# Shaping a minibinder against a Bacteroidota GIN domain protein

How does a small helical protein fit a surface that is greasy in one place and polar right next door? That was the problem at this site, where isoleucines, a leucine and tyrosines lay near a lysine, a glutamate and an asparagine-bearing loop. Covering a hydrocarbon side chain releases water favorably, whereas covering a polar group costs energy unless it finds a new partner.

The target was an auto-transporter adhesin head GIN domain-containing protein from Bacteroidota, possibly a single domain of it: MNKVLVLLVLLFLSTFSWAQKDIDFTYEFNRDDSNPNIVNVTAEIINNLSEDIYFLSESCNELDYYLTTTSDSAEILILIHCNATFPKKIELKANSSYEFETIIKLNGDIKKVGLNLNLVKLKGGAEVEGKLIDAIIKANTESTLMLEGPIKKMK

The starting design was an 88-residue minibinder: MNFEEALKDIIEDLKKLSDEELDELAEYLDELDPDAYERLSDRVKEIFEELKEKFKKSFNIPDGLADLVFRSWLREQVEEIRKERKNQ

Predicted starting complex, target first:
């Protein structure tokens, strides 16, 4: 009887230790030495699922338009302004991560900030072609994924 | 309103613009200068923002992406209407 109970507790604890978010979003901030109002961001989306997932992107800026900050005094710096862009697909393989870079411009004296990433999911294996608006229509915009990143201090 | 109805409604609104208003809007939509918006007349600014609101209410996508897609799509619609008016 006691050995059976111990085994059940161990099985329960082992399943509990494996619980984690399906998709994680995190980053590191690094100030630009030459301009302290410019913060370089190395970001990572982590797929803890056992299946591949896919996101819509666009040819001018990778994911910059999908980001927001938690502060009105910190904005995502868009370096390339395009009046035409093409849809792209980002693949995030099972049990893997996707790394990307972006830039925060500080317009005030803030000590900490977080990033939010609102992704447009694509159905598995879907090809993206043609115009960006058509890709969005085909993606069924109700399939968005909001990822809230951690609040971090500006270094 | 579903996105198909919203897009048709925006096109109908564009067709009500004068040649001068369409030309001003077309010039703005082709412009890469981020300060170009401030040079728009108040009338064209109002039109642009009303159409953008209709568009964004119809799509559940991130705001930055919506702005990009709307500008690209609107540029094409304005070009089509201007071309049609020249053929009449």
């Amino acid at each position: 009887m006691n050995k059976v109970l111990v085994l059940l507790v161990l099985l329960f604890l082992s399943t509990f230790s494996w619980a984690q978010k399906d998709i994680d979003f995190t980053y590191e901030f690094n100030r630009d030495d030459s301009n302290p109002n410019i913060v370089n961001v190395t970001a990572e989306i982590i797929n803890n699922l056992s299946e591949d997932i896919y996101f819509l992107s666009e040819s001018c800026n990778e994911l910059d338009y999908y980001l927001t900050t938690t502060s009105d005094s910190a904005e995502i710096l868009i370096l390339i302004h395009c009046n035409a862009t093409f849809p792209k697909k980002i693949e995030l393989k099972a049990n893997s991560s996707y790394e990307f870079e972006t830039i925060i411009k500080l317009n005030g004296d803030i000590k900490k900030v977080g990033l939010n990433l609102n992704l447009v999911k694509l159905k598995g294996g879907a090809e993206v072609e043609g115009k960006l608006i058509d890709a969005i229509i085909k993606a069924n915009t109700e399939s968005t994924l909001m990822l809230e990143g951690p609040i971090k201090k500006m270094k | 309103m579903n996105f198909e109805e919203a897009l048709k409604d925006i096109i109908e609104d564009l067709k009500k613009l004068s040649d001068e208003e369409l030309d001003e809007l077309a010039e703005y939509l082709d412009e890469l200068d981020p300060d170009a918006y401030e040079r728009l007349s108040d009338r064209v600014k109002e039109i642009f923002e009303e159409l953008k609101e209709k568009f964004k209410k119809s799509f559940n996508i991130p705001d930055g992406l919506a702005d990009l897609v709307f500008r690209s799509w609107l540029r094409e619609q304005v070009e089509e209407i201007r071309k049609e008016r020249k053929n009449q």

Nothing was measured in a lab, so every structure and outcome here is a computed prediction. Each variant was built on the best design so far, the baseline, and compared with it.

## Helix 5 and the loop leading into it

If N60H/G64I were tested, it should come out behind the baseline. The binder's loop residue Asn60 had rested on target Thr141, while Gly64, early in helix 5, had only grazed target Tyr65. The variant could not be placed on the target with confidence, so its contacts were unknown, and either substitution could have been responsible.

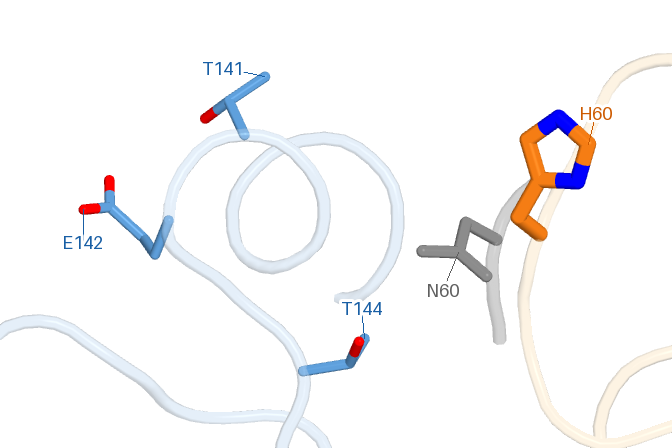
N60H near target Thr141, Glu142 and Thr144, with the old side chain gray, the new one orange and target residues blue, as in all the close-ups. Dashes in these pictures mark polar contacts in a single prediction; only those that persist from model to model count as bonds in the text.

F59L/E76K was modeled next, and it appeared to impair binding. In the binder's loop, Phe59 had covered target Ile136 and Ile137, whereas leucine reached Ile136 and Asn140. On helix 5, Glu76 had formed a salt bridge with target Lys131, and lysine put a like charge there instead. Binder Phe3 picked up target Ile133, but reduced hydrophobic cover, charge repulsion or both plausibly outweighed that.

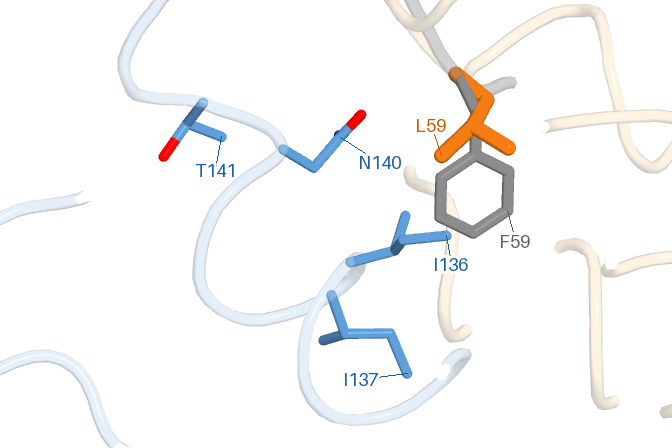
F59L beside target Ile136, Ile137, Asn140 and Thr141.

In terms of binding, G64F/E76D presumably made the binder far inferior to the baseline. It put a large ring where glycine had skimmed target Tyr65, and shortened the acid that paired with target Lys131. No reliable arrangement of the complex emerged, so crowding and lost reach remained only possibilities.

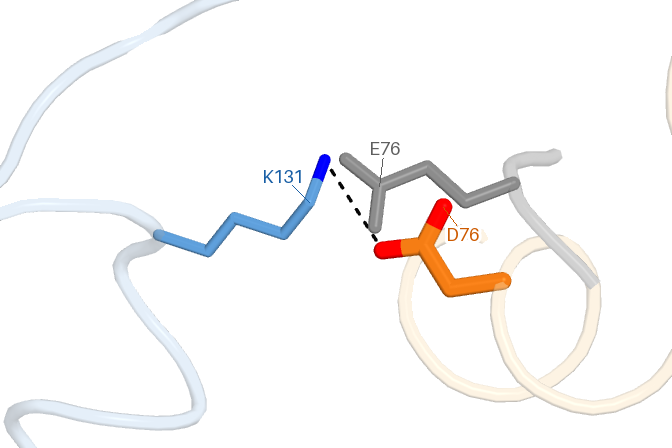
E76D opposite target Lys131.

Weaker binding was computed for L68A. The binder's Leu68, on helix 5, had lain against target Glu58, Tyr65 and Thr85, and alanine kept only Tyr65. Because this substitution came alone, it suggested that position 68 needed enough side chain to reach across that patch.

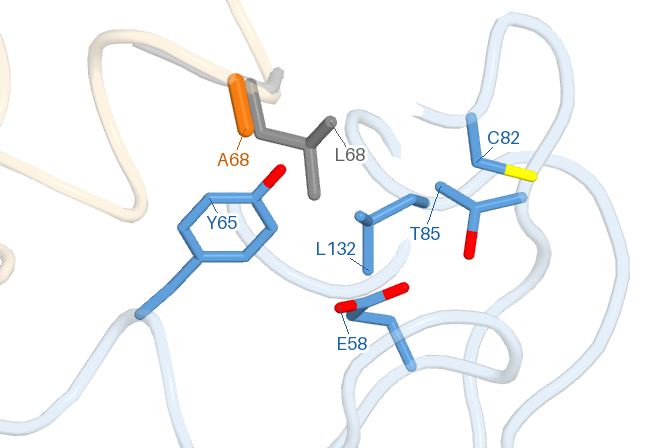
L68A among target Glu58, Tyr65, Cys82, Thr85 and Leu132.

## The middle of helix 5 and its neighbors

S72N/Q77E was predicted to enhance affinity, and it became the baseline. The binder's Ser72 had hardly reached target Asn83 and Ala84, but the longer asparagine made a hydrogen bond to the backbone of target Thr85. Position 77 had no consistent contact before or after. Binder Leu68 also gained target Leu132, while binder Ile61 and Val69 let go of target Val120 and Ile136, respectively. The hydrogen bond was an attractive explanation, although the two substitutions were never separated.

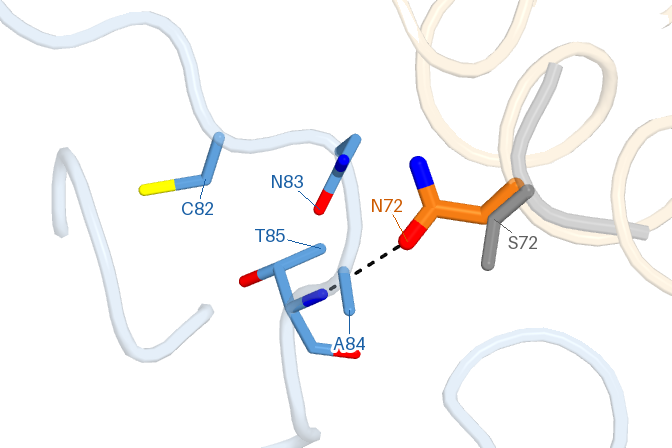
S72N alongside target Cys82, Asn83, Ala84 and Thr85.

I61S/E76T amounted to a large predicted setback. The binder's Ile61 had leaned on target Ile136, and serine held nothing steadily. Threonine at 76 gave up the salt bridge and only brushed target Lys131. Despite new contacts from helix 1, binder Phe59, Leu65 and Leu68 each lost a hydrophobic partner, which suggested a wider loosening of the interface.

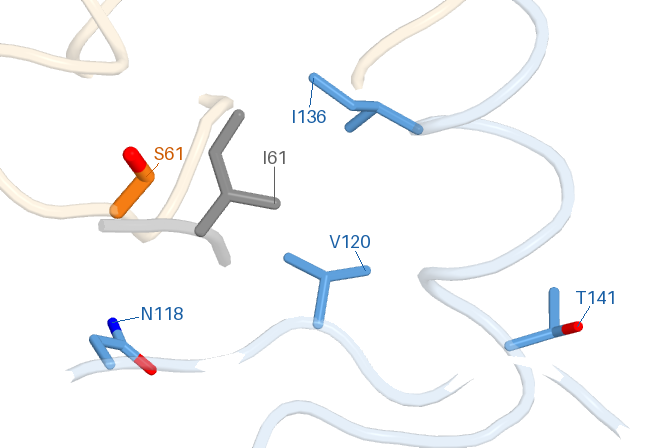
I61S facing target Asn118, Val120, Ile136 and Thr141.

Put to a test, G64V should fall far behind the baseline. Valine settled against target Tyr65, which glycine had scarcely met. Binder Leu65 also gained that tyrosine and Val69 regained target Ile136, while Leu68 lost target Leu132. These contacts did not explain so large a drop. One possibility was that valine, branched right next to the backbone, sat awkwardly near the start of the helix.

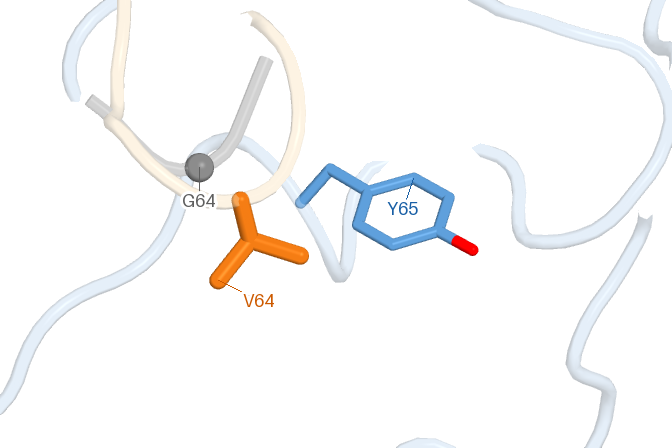
G64V next to target Tyr65.

## Helix 1 and the margins of the site

When F3Q was modeled, it appeared to enhance binding, and it was carried forward. The binder's Phe3, on helix 1, had rested on target Ile137. Glutamine kept that contact and added a hydrogen bond to target Thr141. Binder Phe59 gained target Ile133 and Val69 gained target Ile136, although Leu68 lost target Leu132. Glutamine probably suited this boundary because its stem can lie on hydrocarbon while its amide meets a polar group.

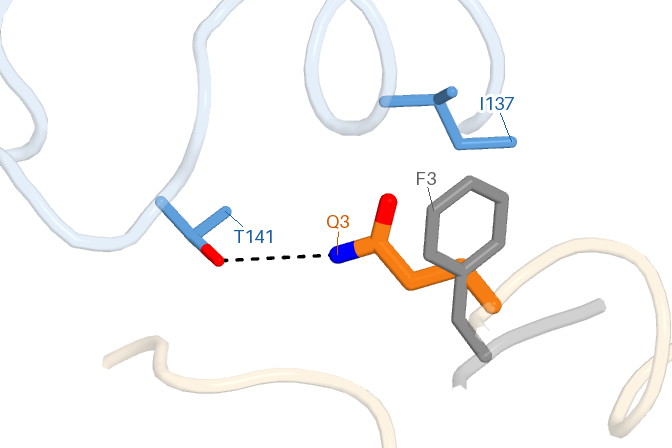
F3Q beside target Ile137 and Thr141.

As for binding, F48Y/G64K presumably left the binder on par with the baseline. Position 48, on helix 4, made no lasting target contact with either ring. Lys64 lay against target Tyr65, and binder Leu65 traded its backbone hydrogen bond to that tyrosine, and its contact with target Ile136, for packing on the tyrosine. Position 64 could evidently hold a side chain, at least in this pairing, perhaps because lysine is flexible and unbranched.

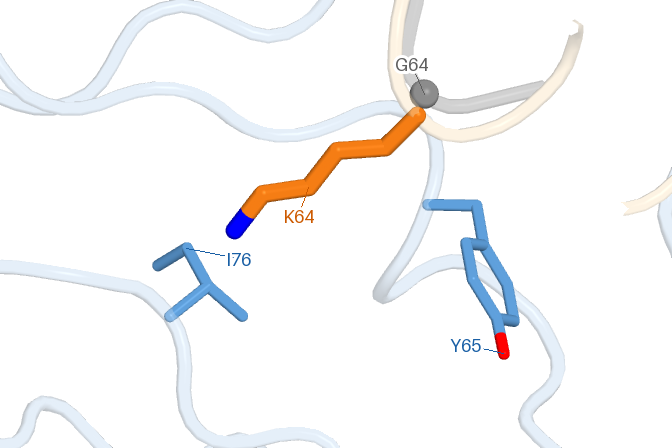
G64K near target Tyr65 and Ile76.

The computation for D35E gave essentially unaltered binding. Neither acid at this helix 3 position engaged the target steadily, so lengthening it had little to act on.

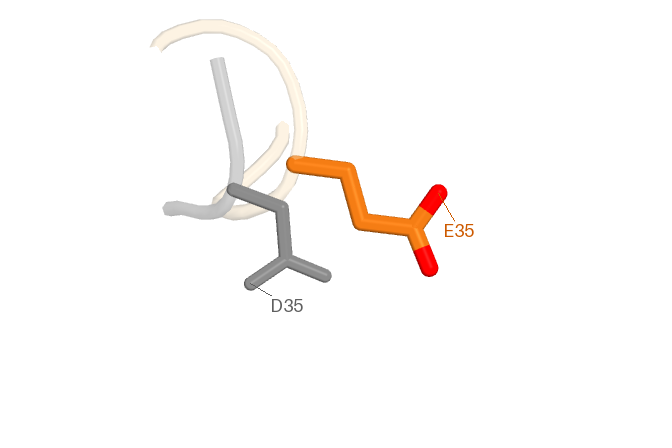
D35E, with no target residue close enough to be drawn.

D30F/F55G was predicted to reduce affinity sharply. The binder's Asp30, on helix 2, had made a backbone hydrogen bond with target Asn83, and Phe55, on helix 4, had covered target Ile133. No trustworthy pose was found for the variant. Glycine both removes the ring and tends to weaken a helix, but the new phenylalanine at 30 could also have done harm.

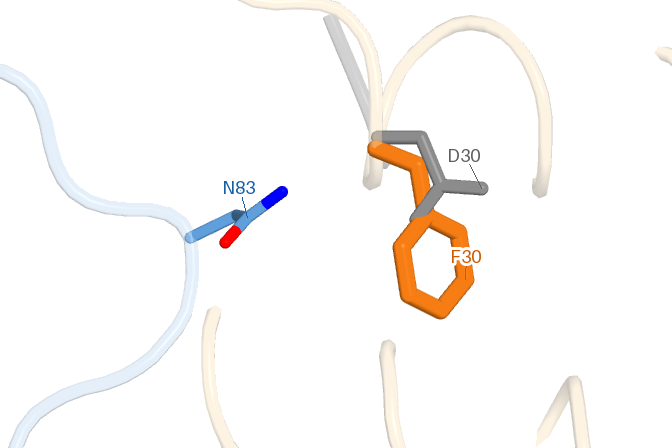
D30F near target Asn83, with the variant laid onto the earlier design's pose.

L32Y/N60L came out as a neutral change in the prediction. The binder's loop residue Leu32 had spanned target His81, Cys82 and Asn83, whereas tyrosine met only His81. Position 60 went from skimming target Thr141, Glu142 and Thr144 to skimming Asn140 and Thr144, and binder Ile61 lost target Thr141. These peripheral contacts seemed to have some slack.

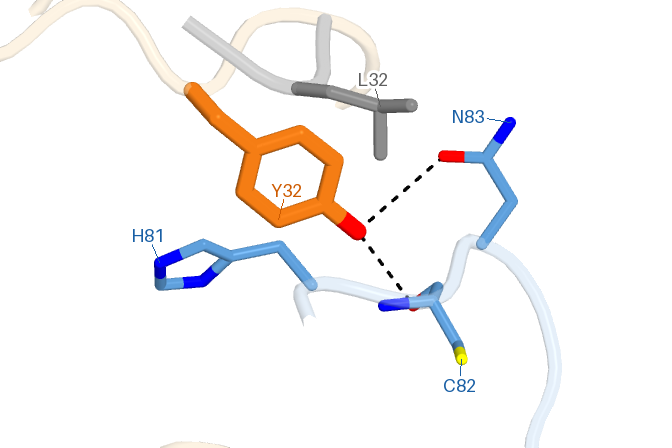
L32Y beside target His81, Cys82 and Asn83.

## Along the binding face of helix 5

If L68H/W73F were tested, it should come out ahead of the baseline, and so it took over that role. Histidine kept leucine's contacts with target Glu58 and Tyr65, gave up Thr85, and added a hydrogen bond to Glu58. Phenylalanine sat on target Ile133, as tryptophan had. Binder Arg75 now bonded to the backbone of target Asn83, and Glu77 formed a salt bridge with target Lys131. In exchange, the hydrogen bonds from binder Asp30 to target Asn83 and from binder Leu65 to target Tyr65 went, as did Ile61's contact with target Ile136. Giving the target's carboxylate a polar partner made chemical sense, though the smaller ring at 73 may have contributed too.

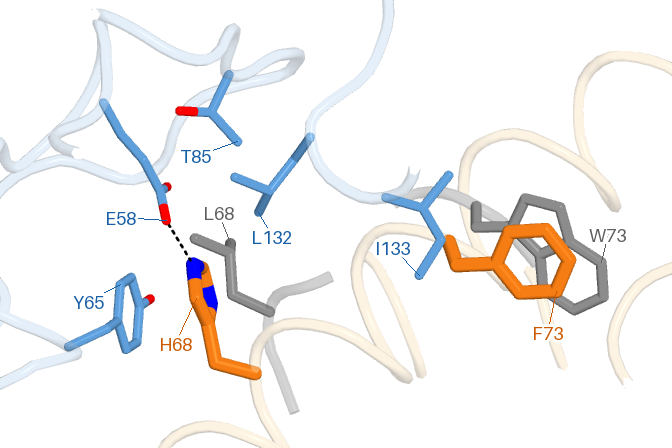
L68H/W73F against target Glu58, Tyr65, Thr85, Leu132 and Ile133.

In the model, I61L/L65M appeared to leave binding unaffected. The binder's Ile61 had been resting on target Thr141, while leucine just grazed target Ile136. Methionine at 65 retained target Tyr66 and also reached target Val120. Both substitutions kept hydrophobic character, and their small gains and losses may have canceled.

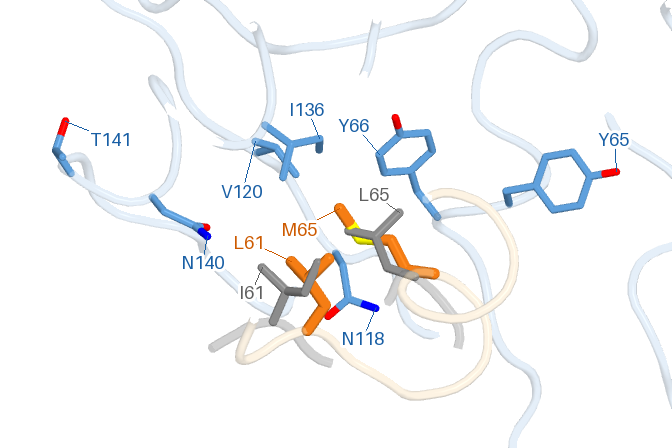
I61L/L65M among target Tyr65, Tyr66, Val120, Ile136 and Thr141.

For binding, R75Y/E76Q was presumably a match for the baseline. Tyrosine replaced Arg75's hydrogen bond to the target's Asn83 backbone with packing on Asn83 and Ala84. Nearby, binder Leu29 gained a backbone hydrogen bond to Asn83, and Leu32 moved from target His81 to Ile80. Gln76 lay against target Lys131 as the glutamate had. With binder Glu77 now supplying the salt bridge, the charge at 76 was perhaps dispensable.

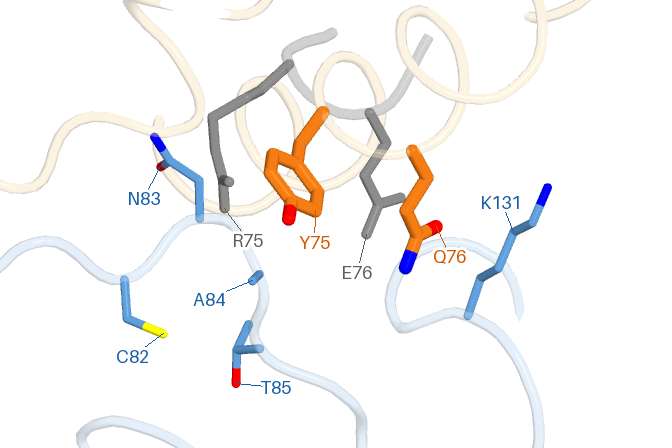
R75Y/E76Q facing target Asn83, Ala84, Thr85 and Lys131.

Much weaker binding was computed for Q3L/R75H. The binder's Gln3 by then made only glancing contact with target Ile137 and Thr141, and leucine packed on Ile137 but could offer no side-chain hydrogen bond. His75 hardly reached target Asn83, losing arginine's bond without tyrosine's packing. Binder Phe59 also slipped off target Ile133. The blame could not be divided between the two substitutions.

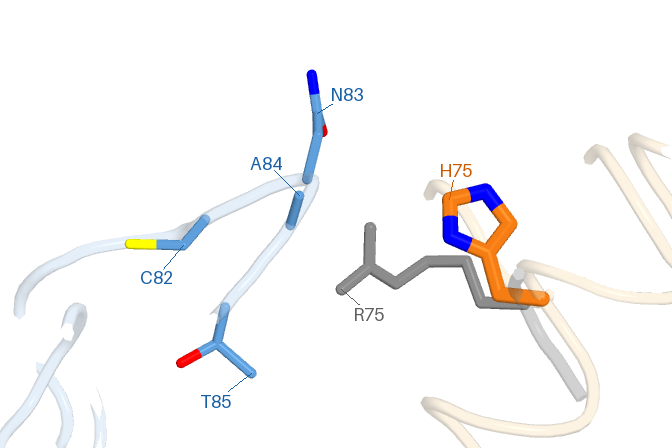
R75H near target Cys82, Asn83, Ala84 and Thr85.

R71N/E76Q was predicted to be affinity-neutral. The binder's position 71 had no regular target partner as arginine or asparagine, and Gln76 again kept the packing on target Lys131. Added contacts from binder Val69 to target Ile133 and from Arg75 to target Asn83 brought no evident benefit.

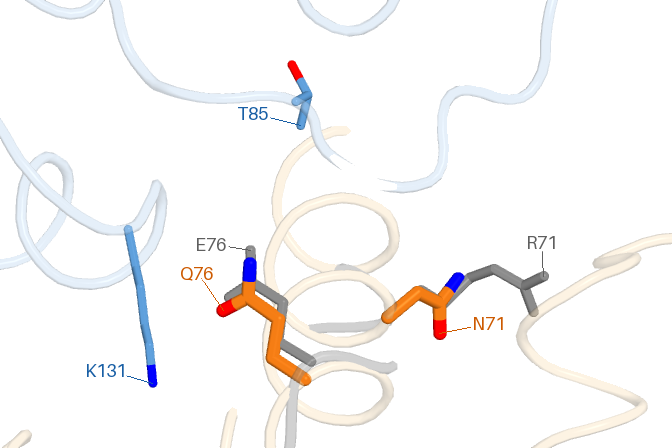
R71N/E76Q near target Thr85 and Lys131.

## What this target wanted

The best design overall carried F3Q/L68H/S72N/W73F/Q77E. It was predicted to bind far better than the start, with a confidently modeled interface.

Its sequence was: MNQEEALKDIIEDLKKLSDEELDELAEYLDELDPDAYERLSDRVKEIFEELKEKFKKSFNIPDGLADHVFRNFLREEVEEIRKERKNQ

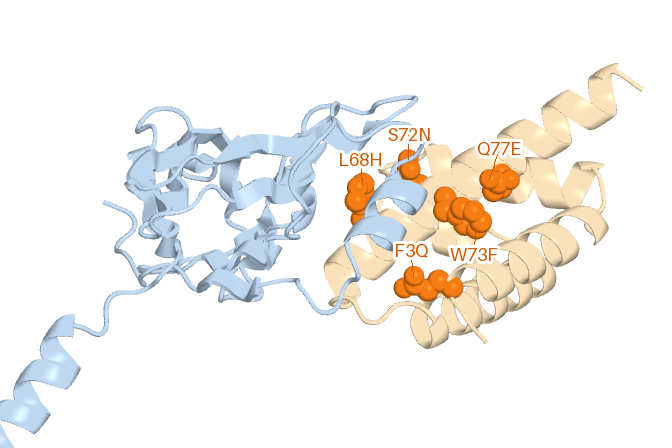
The whole final complex, with the target pale blue, the binder pale orange and side chains that differ from the start as orange spheres.

The predictions favored hydrophobic cover over the target's Ile133, Ile136 and Ile137, supplied by binder Leu7, Phe55, Phe59, Val69 and Phe73. Beside these, binder Pro62 met target Asn118, position 65 took leucine or methionine against target Tyr66, and position 61 took isoleucine or leucine.

Around that core, the predictions favored polar side chains with reach: histidine at 68 for target Glu58, arginine at 75 for the target's Asn83 backbone, with tyrosine a workable alternative, and acids toward target Lys131. In the final model, binder Glu77 and Glu80 made those salt bridges, and position 76 accepted glutamate or glutamine. Gln3 and Asn72 also belonged to the favored set, although the hydrogen bonds they first made were no longer steady, and Asn72 ended up against target Leu132.

The clearest things to avoid, each modeled alone, were valine at 64 and alanine at 68. More tentatively, since they came in pairs, the predictions argued against bulky hydrophobes at 64, shrinking the hydrophobes at 55, 59 or 61, a positive or short side chain at 76, and leucine at 3 together with histidine at 75.